# Designing a minibinder against ribosomal protein uL30

The target is a uL30-like ferredoxin-fold protein from Nitrososphaerota, related to a component of the large ribosomal subunit.

Target sequence: MDKAPPIIVIRVRGPSGMDSETEYTLRLLNLKRANHAAILPLNPSVRGAIRKVDPYVTWGEATPEILVKLFRRADLQPGVKVEEELARLGVASYEELAEKICKGDLDVGVLRRIFKPAFRLHPPRGGFKGSIKRPVSQKGVLGYAGERIGRLIEAMC

Its site is largely helical, with Tyr24, Leu28, Leu29, Val46 and Ala49 offering nonpolar surface among the charged Glu21, Arg27, Lys32 and Lys52. A strand bearing Leu40 and Pro41 lies alongside.

Our 66-residue starting binder: MSRRRRRLSRAERERERRFEEAAEIWNEAVYAGEFPRELFEELVRGEFEIDDFIERLRRALEEIAQ

In silico complex, binder last:
Amino acid sequence: MDKAPPIIVIRVRGPSGMDSETEYTLRLLNLKRANHAAILPLNPSVRGAIRKVDPYVTWGEATPEILVKLFRRADLQPGVKVEEELARLGVASYEELAEKICKGDLDVGVLRRIFKPAFRLHPPRGGFKGSIKRPVSQKGVLGYAGERIGRLIEAMC
Amino acid sequence: MSRRRRRLSRAERERERRFEEAAEIWNEAVYAGEFPRELFEELVRGEFEIDDFIERLRRALEEIAQ
């Protein structure tokens, strides 16, 4: 089973000056506030949605280590017993869940059985390493951040 | 919003409810595979008749699941 790999998308800007299409797209991605993150499959539909919100987010590929950090602070779906849901998925721990999501052995979508879709983060300690109004190519943080997303998540957890 | 109204009107609340319903379908579809771009664009522009649009979204989801 080939599954789209997980990405992490973080909203870094508030609503000032935002047009309605951008606002709706952020809501679709479950990014309703600055410093919220979403874990999403990198497929064409998600990529298209990210392009519409490019001026408001930073994103990159997930790693198992970073996913576990997000899981440990996550809000749970109502009534969820984590150990039971992990067992139903054939995993024993958050570490194993994260490994299987990243390898493509489990769909990113199974996370919605356990976690609420928005991961609430703190503002990054030490601040952002670049302007929140400029893309990465112009010494900012917006858009595709690649490996830098992991360091940012660590600063926001 | 605060400069126009503090509270949403009945029509605005209904539109928000319809958008949230459509967003749930879109979320389910996006994890299953590629979602038709035309329907995505209609959704984010918020210009649709809800009953027809919901049926079109569900049909698109069924086609993706195949």

All structures and effects here come from computed predictions, not measurements. Each mutant is built from and compared with the working design, the best so far. Changed residues always belong to the binder, and the partners they touch to the target.

## Mutant 1: Ala34, His40

Problem: Glu34 rests on target Pro44, and Phe40 on Thr25, Leu28, Ala49 and Lys52. With alanine in place of Glu34 and histidine in place of Phe40, do we lose affinity?

Solution: Yes, predicted affinity falls, and no reliable pose emerges. Histidine may be too polar for this patch, though either change could be responsible.

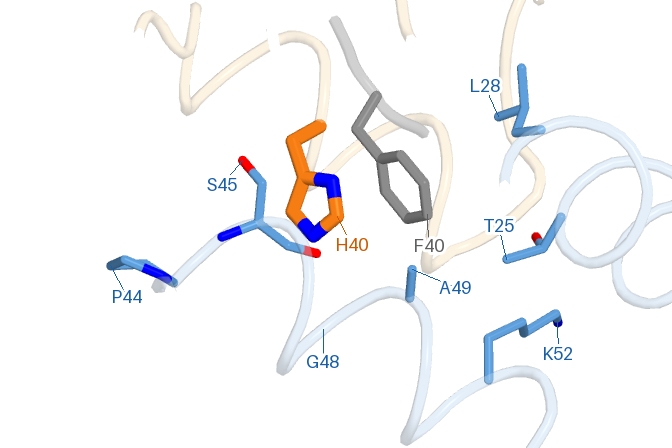
Histidine in place of Phe40 near Thr25, Leu28, Ala49 and Lys52, with the old side chain gray, the new orange and the target blue. Throughout, dashed lines are the polar contacts of just the one model drawn; the text goes by what most predictions agree on, which may be fewer bonds.

## Mutant 2: Glu40, Asn44

Problem: Phe40 and Val44 together cover target Glu21, Tyr24, Thr25, Leu28, Ala49 and Lys52. Which binds more strongly, the working design or a mutant with glutamate in place of Phe40 and asparagine in place of Val44?

Solution: The working design, by a wide predicted margin. The mutant's placement is uncertain; burying two polar groups probably costs too much.

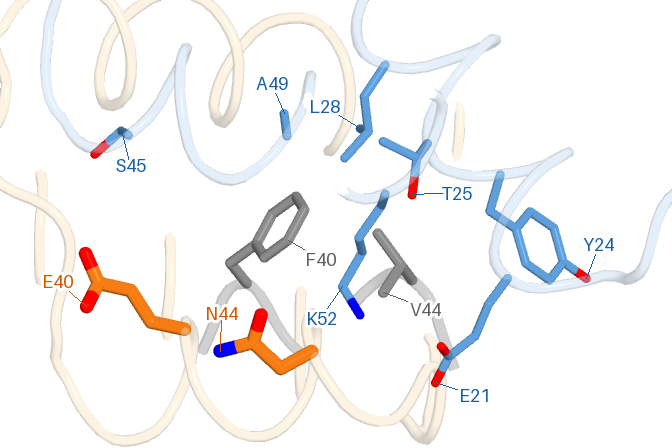
Glu40 and Asn44, overlaid on the earlier pose, near Tyr24, Thr25 and Leu28.

## Mutant 3: Tyr19, Arg35

Problem: Phe19 lies against target Tyr24, Arg27 and Leu28, while Phe35's backbone hydrogen-bonds to Ser45. Is binding preserved with tyrosine in place of Phe19 and arginine in place of Phe35?

Solution: No, predicted binding is greatly reduced. Without a dependable pose, we cannot separate the added hydroxyl's effect from the added charge's.

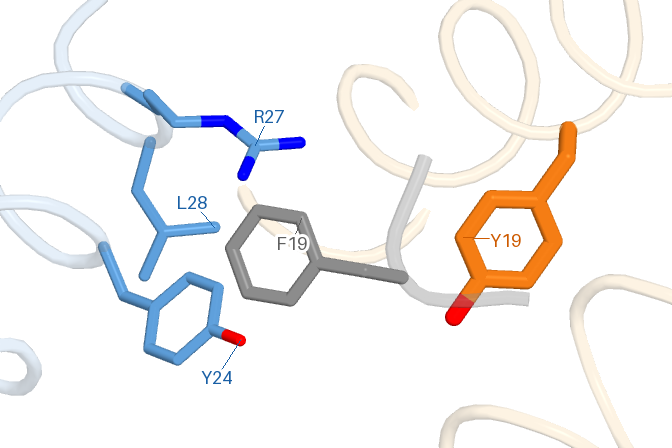
Tyr19, overlaid on the earlier pose, beside Tyr24, Arg27 and Leu28.

## Mutant 4: Arg20, Asp27, Gln41

Problem: Glu20 and Glu41 form salt bridges with target Arg27 and Lys52, and Asn27 hydrogen-bonds to Asn30 and Leu28's backbone. Do arginine in place of Glu20, aspartate in place of Asn27 and glutamine in place of Glu41 strengthen binding?

Solution: No, modelled binding weakens, with no settled pose. One possible cause is that aspartate cannot donate a hydrogen bond to a backbone carbonyl as asparagine can.

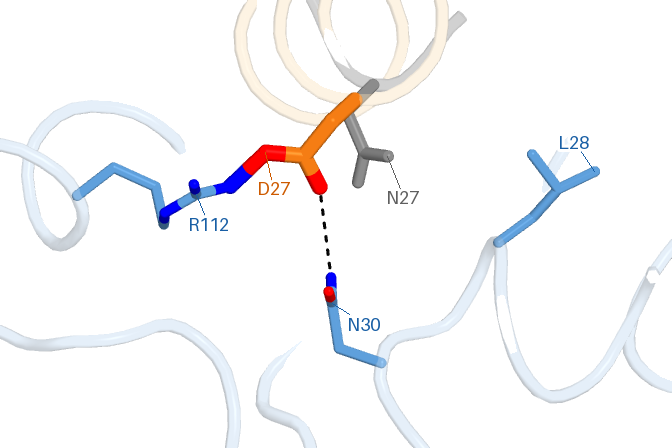
Asp27 near Leu28, Asn30 and Arg112.

## Mutant 5: Val35

Problem: Phe35, in a loop, holds target Ser45 through its backbone. Is valine in place of Phe35 a help, a hindrance or neither?

Solution: A help, as predicted, and Val35 joins the working design. The backbone bond survives, while Val44 loses touch with target Lys52. The ring is evidently dispensable, but the contacts do not explain the gain.

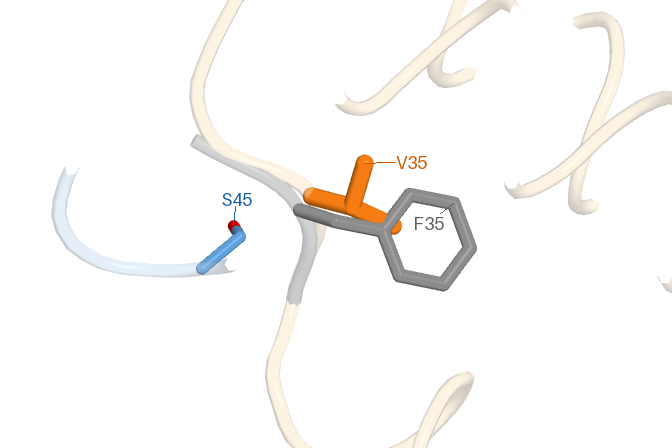
Val35 beside Ser45.

## Mutant 6: His4, Asn41, Phe45

Problem: Arg4 has no lasting partner, Glu41 pairs with target Lys52 near the like-charged Glu21, and Arg45 pairs with Glu21. Do histidine in place of Arg4, asparagine in place of Glu41 and phenylalanine in place of Arg45 make a better binder?

Solution: No, a much worse one in the prediction. Asn41 loses contact, Phe45 only grazes Glu21, and nearby packing shifts. Losing both salt bridges together may be the cost.

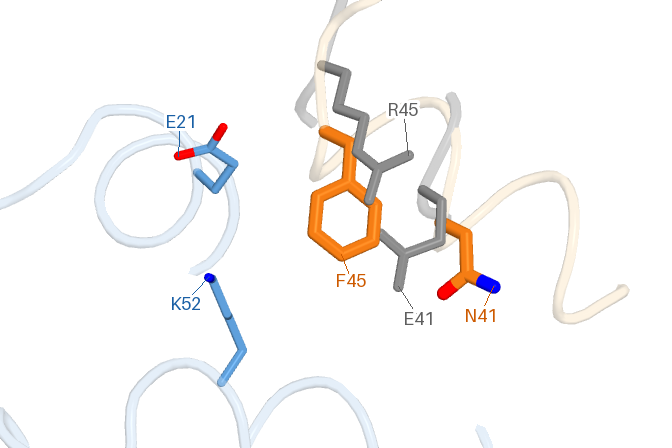
Phe45 and Asn41 with Glu21 and Lys52.

## Mutant 7: Tyr34, Thr35, Tyr44

Problem: Glu34 touches target Pro44, Val35 bonds to Ser45, and Val44 meets Glu21 and Tyr24. With tyrosine in place of Glu34, threonine in place of Val35 and tyrosine in place of Val44, do we lose affinity?

Solution: Yes, computed affinity falls sharply, and the pose becomes unreliable. A ring may overfill valine's space at 44, though that change is not isolated.

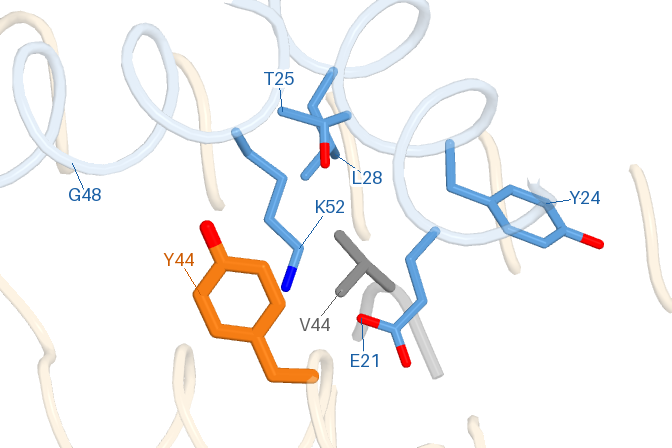
Tyr44, overlaid on the earlier pose, near Glu21, Tyr24 and Thr25.

## Mutant 8: Ile30, Arg65

Problem: Val30 sits on target Ser45 and Val46, its backbone bonded to Asn43; Ala65 has no steady partner. How does a mutant with isoleucine in place of Val30 and arginine in place of Ala65 rank against the working design?

Solution: The mutant is predicted stronger, and both changes carry forward. Ile30 keeps Asn43 and Val46, and binder Glu16 gains a hydrogen bond to target Tyr24. Isoleucine's extra carbon may improve the fit, although the noncontacting Arg65 could contribute.

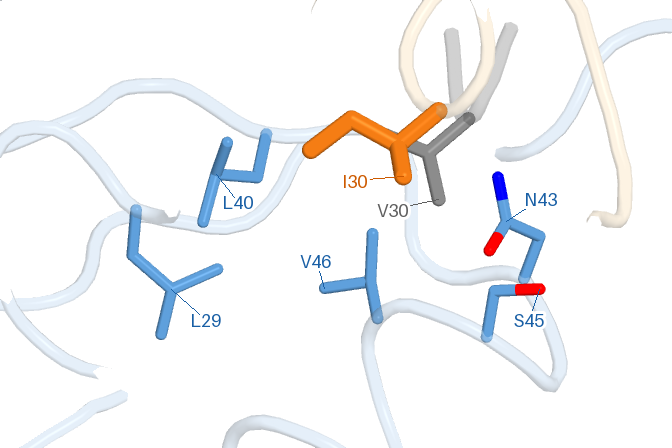
Ile30 among Leu29, Leu40, Asn43 and Val46.

## Mutant 9: Met23, Ser41

Problem: Ala23 just brushes target Leu28, and Glu41 pairs with Lys52. Is binding preserved with methionine in place of Ala23 and serine in place of Glu41?

Solution: No, expected binding drops steeply, leaving no trustworthy pose. Methionine may crowd Leu28, or the lost charge may matter.

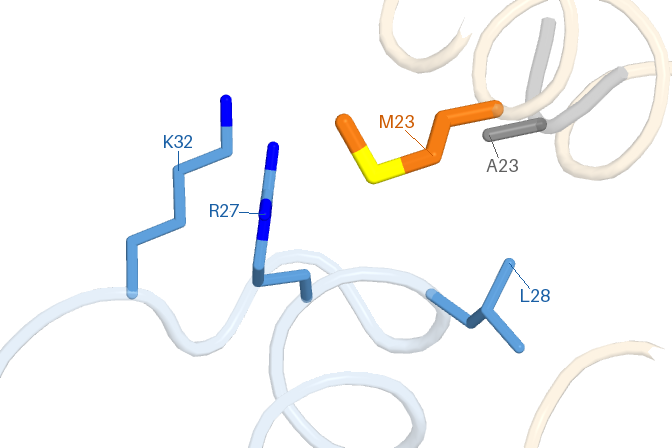
Met23 near Arg27, Leu28 and Lys32.

## Mutant 10: Ser45, Glu48, Leu53

Problem: Arg45 pairs with target Glu21 but lies near the positive Lys52; Phe48 and Phe53 make no steady contact. Do serine in place of Arg45, glutamate in place of Phe48 and leucine in place of Phe53 strengthen binding?

Solution: Yes, stronger binding is predicted, and all three stay. None holds the target, but binder Glu20 gains a salt bridge to Lys32, Ala23 settles on Leu28, and Trp26 on Leu29. Hydrogen bonds to target Tyr24 and Asn30 disappear. Relieved repulsion or slight repositioning might explain the gain.

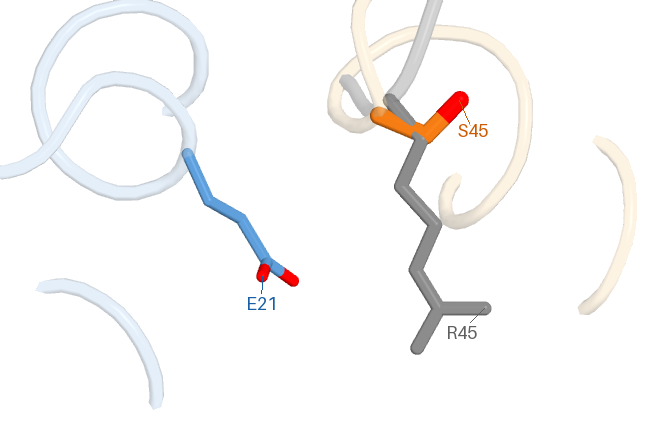
Serine in place of Arg45, with Glu21.

## Mutant 11: Ala43

Problem: Leu43, in the second helix, presses against target Leu28. What is your verdict on alanine in place of Leu43: help, hindrance or neither?

Solution: A severe hindrance in the model, which finds no convincing pose. This lone change shows that the side chain matters. Shortening it probably leaves a cavity beside Leu28, and may also loosen the binder's own core.

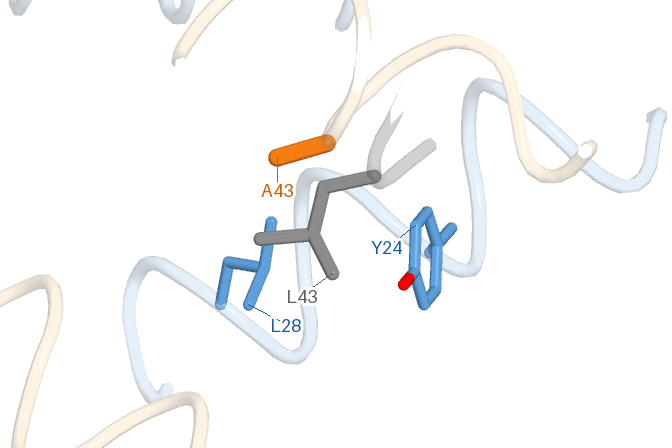
Ala43 near Tyr24 and Leu28.

## Mutant 12: Ile32, Ala43, Ser47

Problem: Ala32 and Glu47 lack steady partners, while Leu43 touches target Leu28. Do isoleucine in place of Ala32, alanine in place of Leu43 and serine in place of Glu47 improve the binder?

Solution: No, it is predicted far worse, with no stable placement. Ala43 alone suffices to explain that.

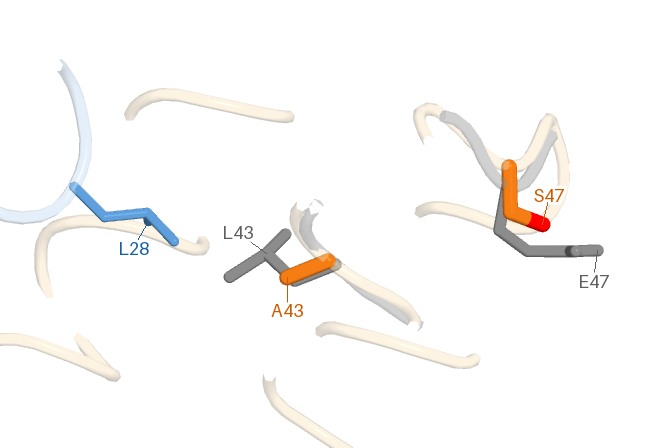
Ala43 and Ser47, with Leu28.

## Mutant 13: Gly5, Ala43

Problem: Arg5 has no regular contact, whereas Leu43 meets target Leu28. With glycine in place of Arg5 and alanine in place of Leu43, do we lose affinity?

Solution: Yes, predicted affinity plunges and the pose is uncertain. Flexibility near the chain's start apparently cannot replace the missing packing.

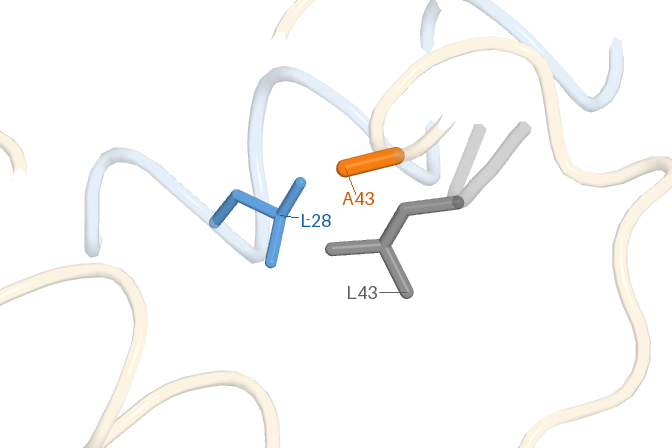
Ala43 opposite Leu28.

## Mutant 14: Ile32

Problem: Ala32, in the first helix, has no lasting target contact. Which binds more strongly, the working design or a mutant with isoleucine in place of Ala32?

Solution: Neither; they look equivalent in the prediction, so we keep alanine. Isoleucine finds no partner either, which likely explains why its added bulk brings nothing.

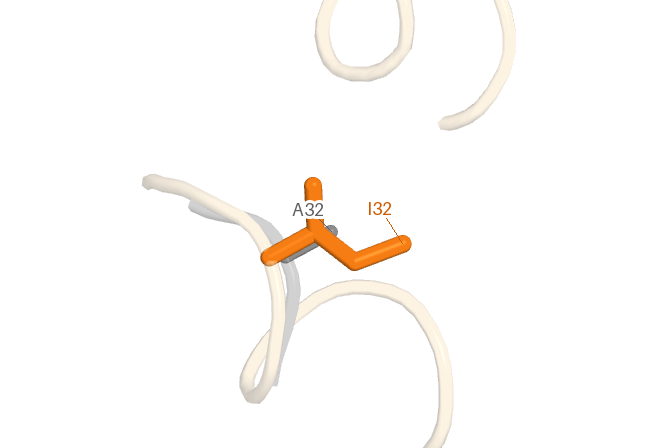
Ile32, with no target residue close enough to draw.

## Mutant 15: Ile32, Ala43, Gly52

Problem: Of Ala32, Leu43 and Asp52, only Leu43 steadily touches the target, at Leu28. Is binding preserved with isoleucine in place of Ala32, alanine in place of Leu43 and glycine in place of Asp52?

Solution: No, modelled binding is heavily reduced, without a reliable pose. Since Ile32 alone is neutral, Ala43 is the likely cause; glycine's effect is masked.

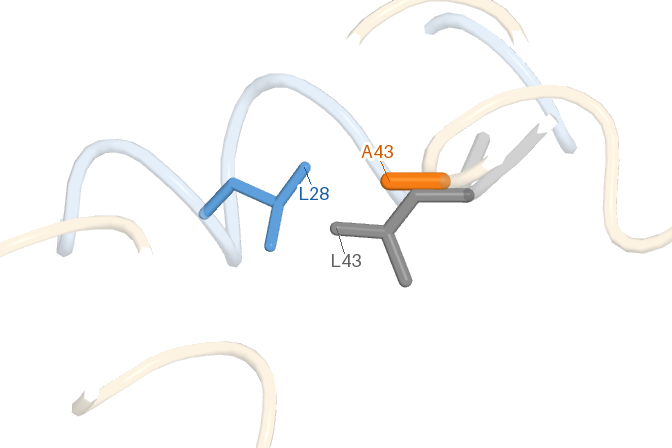
Alanine in place of Leu43, beside Leu28.

## Mutant 16: Arg20, Lys37, Tyr40

Problem: Glu20 pairs with target Arg27 and Lys32, Arg37 has no steady partner, and Phe40 covers Thr25, Leu28, Ala49 and Lys52. Do arginine in place of Glu20, lysine in place of Arg37 and tyrosine in place of Phe40 strengthen binding?

Solution: No, predicted binding roughly matches the working design, which stands. Salt bridges from binder positions 20 and 41 vanish, while Tyr40 packs against Thr25 and Leu28 and hydrogen-bonds to Thr25. That bond may offset the losses, or those bridges may contribute little.

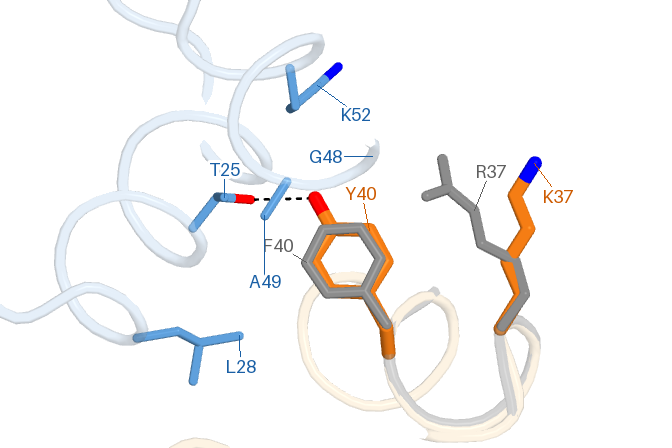
Tyr40 and Lys37, with Thr25, Leu28, Ala49 and Lys52.

## Mutant 17: Phe31, Phe43, Pro46

Problem: Tyr31 bonds to target Ile39's backbone amid Leu40, Pro41, Val108, Gly109 and Arg112. Leu43 meets Leu28, and Gly46 skims Tyr24. Do phenylalanine in place of Tyr31, phenylalanine in place of Leu43 and proline in place of Gly46 help or hinder?

Solution: They hinder greatly, by prediction, leaving the pose unresolved. The missing hydroxyl, a bulkier residue 43 and a constrained loop are all plausible causes.

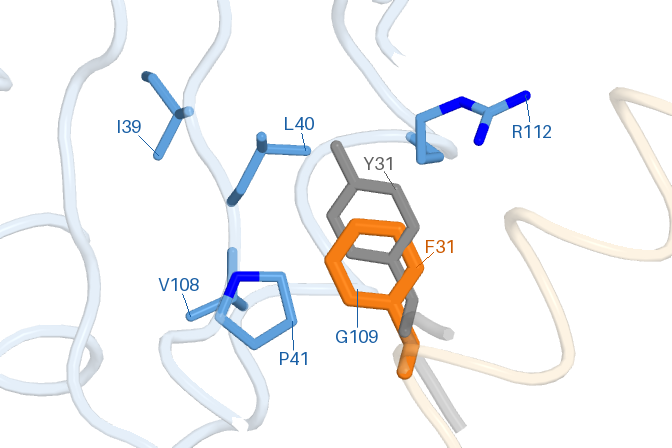
Phe31 near Ile39, Leu40, Pro41 and Arg112.

## Mutant 18: Tyr19, Tyr30, Trp43

Problem: Phe19 and Leu43 both touch target Leu28, and Ile30 lies on Ser45 and Val46. Do tyrosine in place of Phe19, tyrosine in place of Ile30 and tryptophan in place of Leu43 make a better binder?

Solution: No, the computed result is far worse, with no credible pose. Three enlarged side chains probably overcrowd the interface.

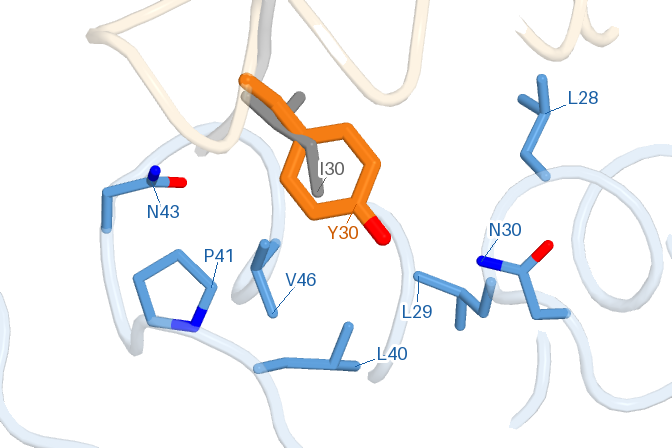
Tyr30 among Leu29, Leu40, Asn43 and Val46.

## Mutant 19: Asp37, Ser47

Problem: Neither Arg37 nor Glu47 steadily touches the target. With aspartate in place of Arg37 and serine in place of Glu47, do we lose affinity?

Solution: No, predicted affinity is about the same, and the working design stays. Neither new residue makes contact, which probably explains why even a charge reversal is tolerated.

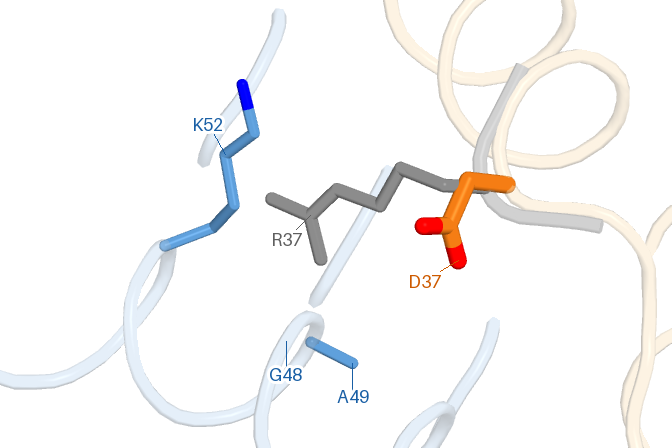
Asp37 with Gly48, Ala49 and Lys52.

## What this target wants

The best design is mutant 10, carrying Ile30, Val35, Ser45, Glu48, Leu53 and Arg65. Its interface is confidently modelled, and its predicted binding far exceeds the starting design's.

Final sequence: MSRRRRRLSRAERERERRFEEAAEIWNEAIYAGEVPRELFEELVSGEEEIDDLIERLRRALEEIRQ

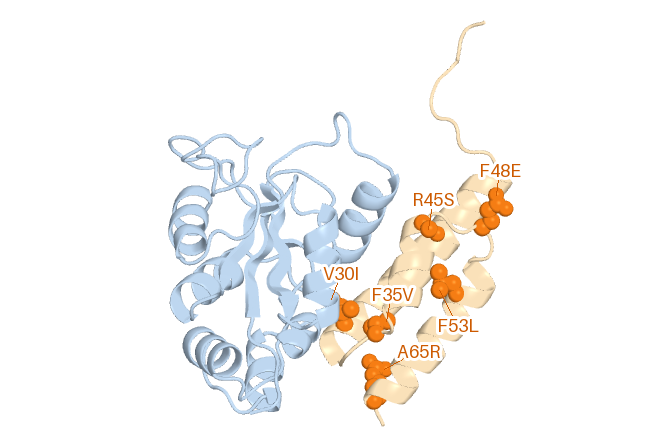
The final complex, target pale blue and binder pale orange, with changed side chains as orange spheres.

The predictions favor a close-fitting nonpolar cluster around target Leu28, built from binder Phe19, Ala23, Trp26, Phe40 and Leu43, with Val44 on neighboring Tyr24 and Thr25. The evidence is clearest for leucine at 43. Position 40 appears to suit phenylalanine or tyrosine.

Beside this cluster, they favor isoleucine at 30 against target Val46 and valine at 35, both bonding through their backbones. Binder Asn27 and Tyr31 supply hydrogen bonds to the target's backbone and look worth keeping.

At the rim, binder Glu16, Glu20 and Glu41 meet positive target residues. Every mutant replacing Glu41 fares worse, though never with that change alone, while the salt bridges at 20 and 45 can be lost. Positions 32, 37 and 47 appear tolerant.

The predictions argue against shrinking Leu43 and, less certainly because changes came together, against histidine or glutamate at 40 and larger side chains at 19, 23, 43 and 44, or a ring at 30.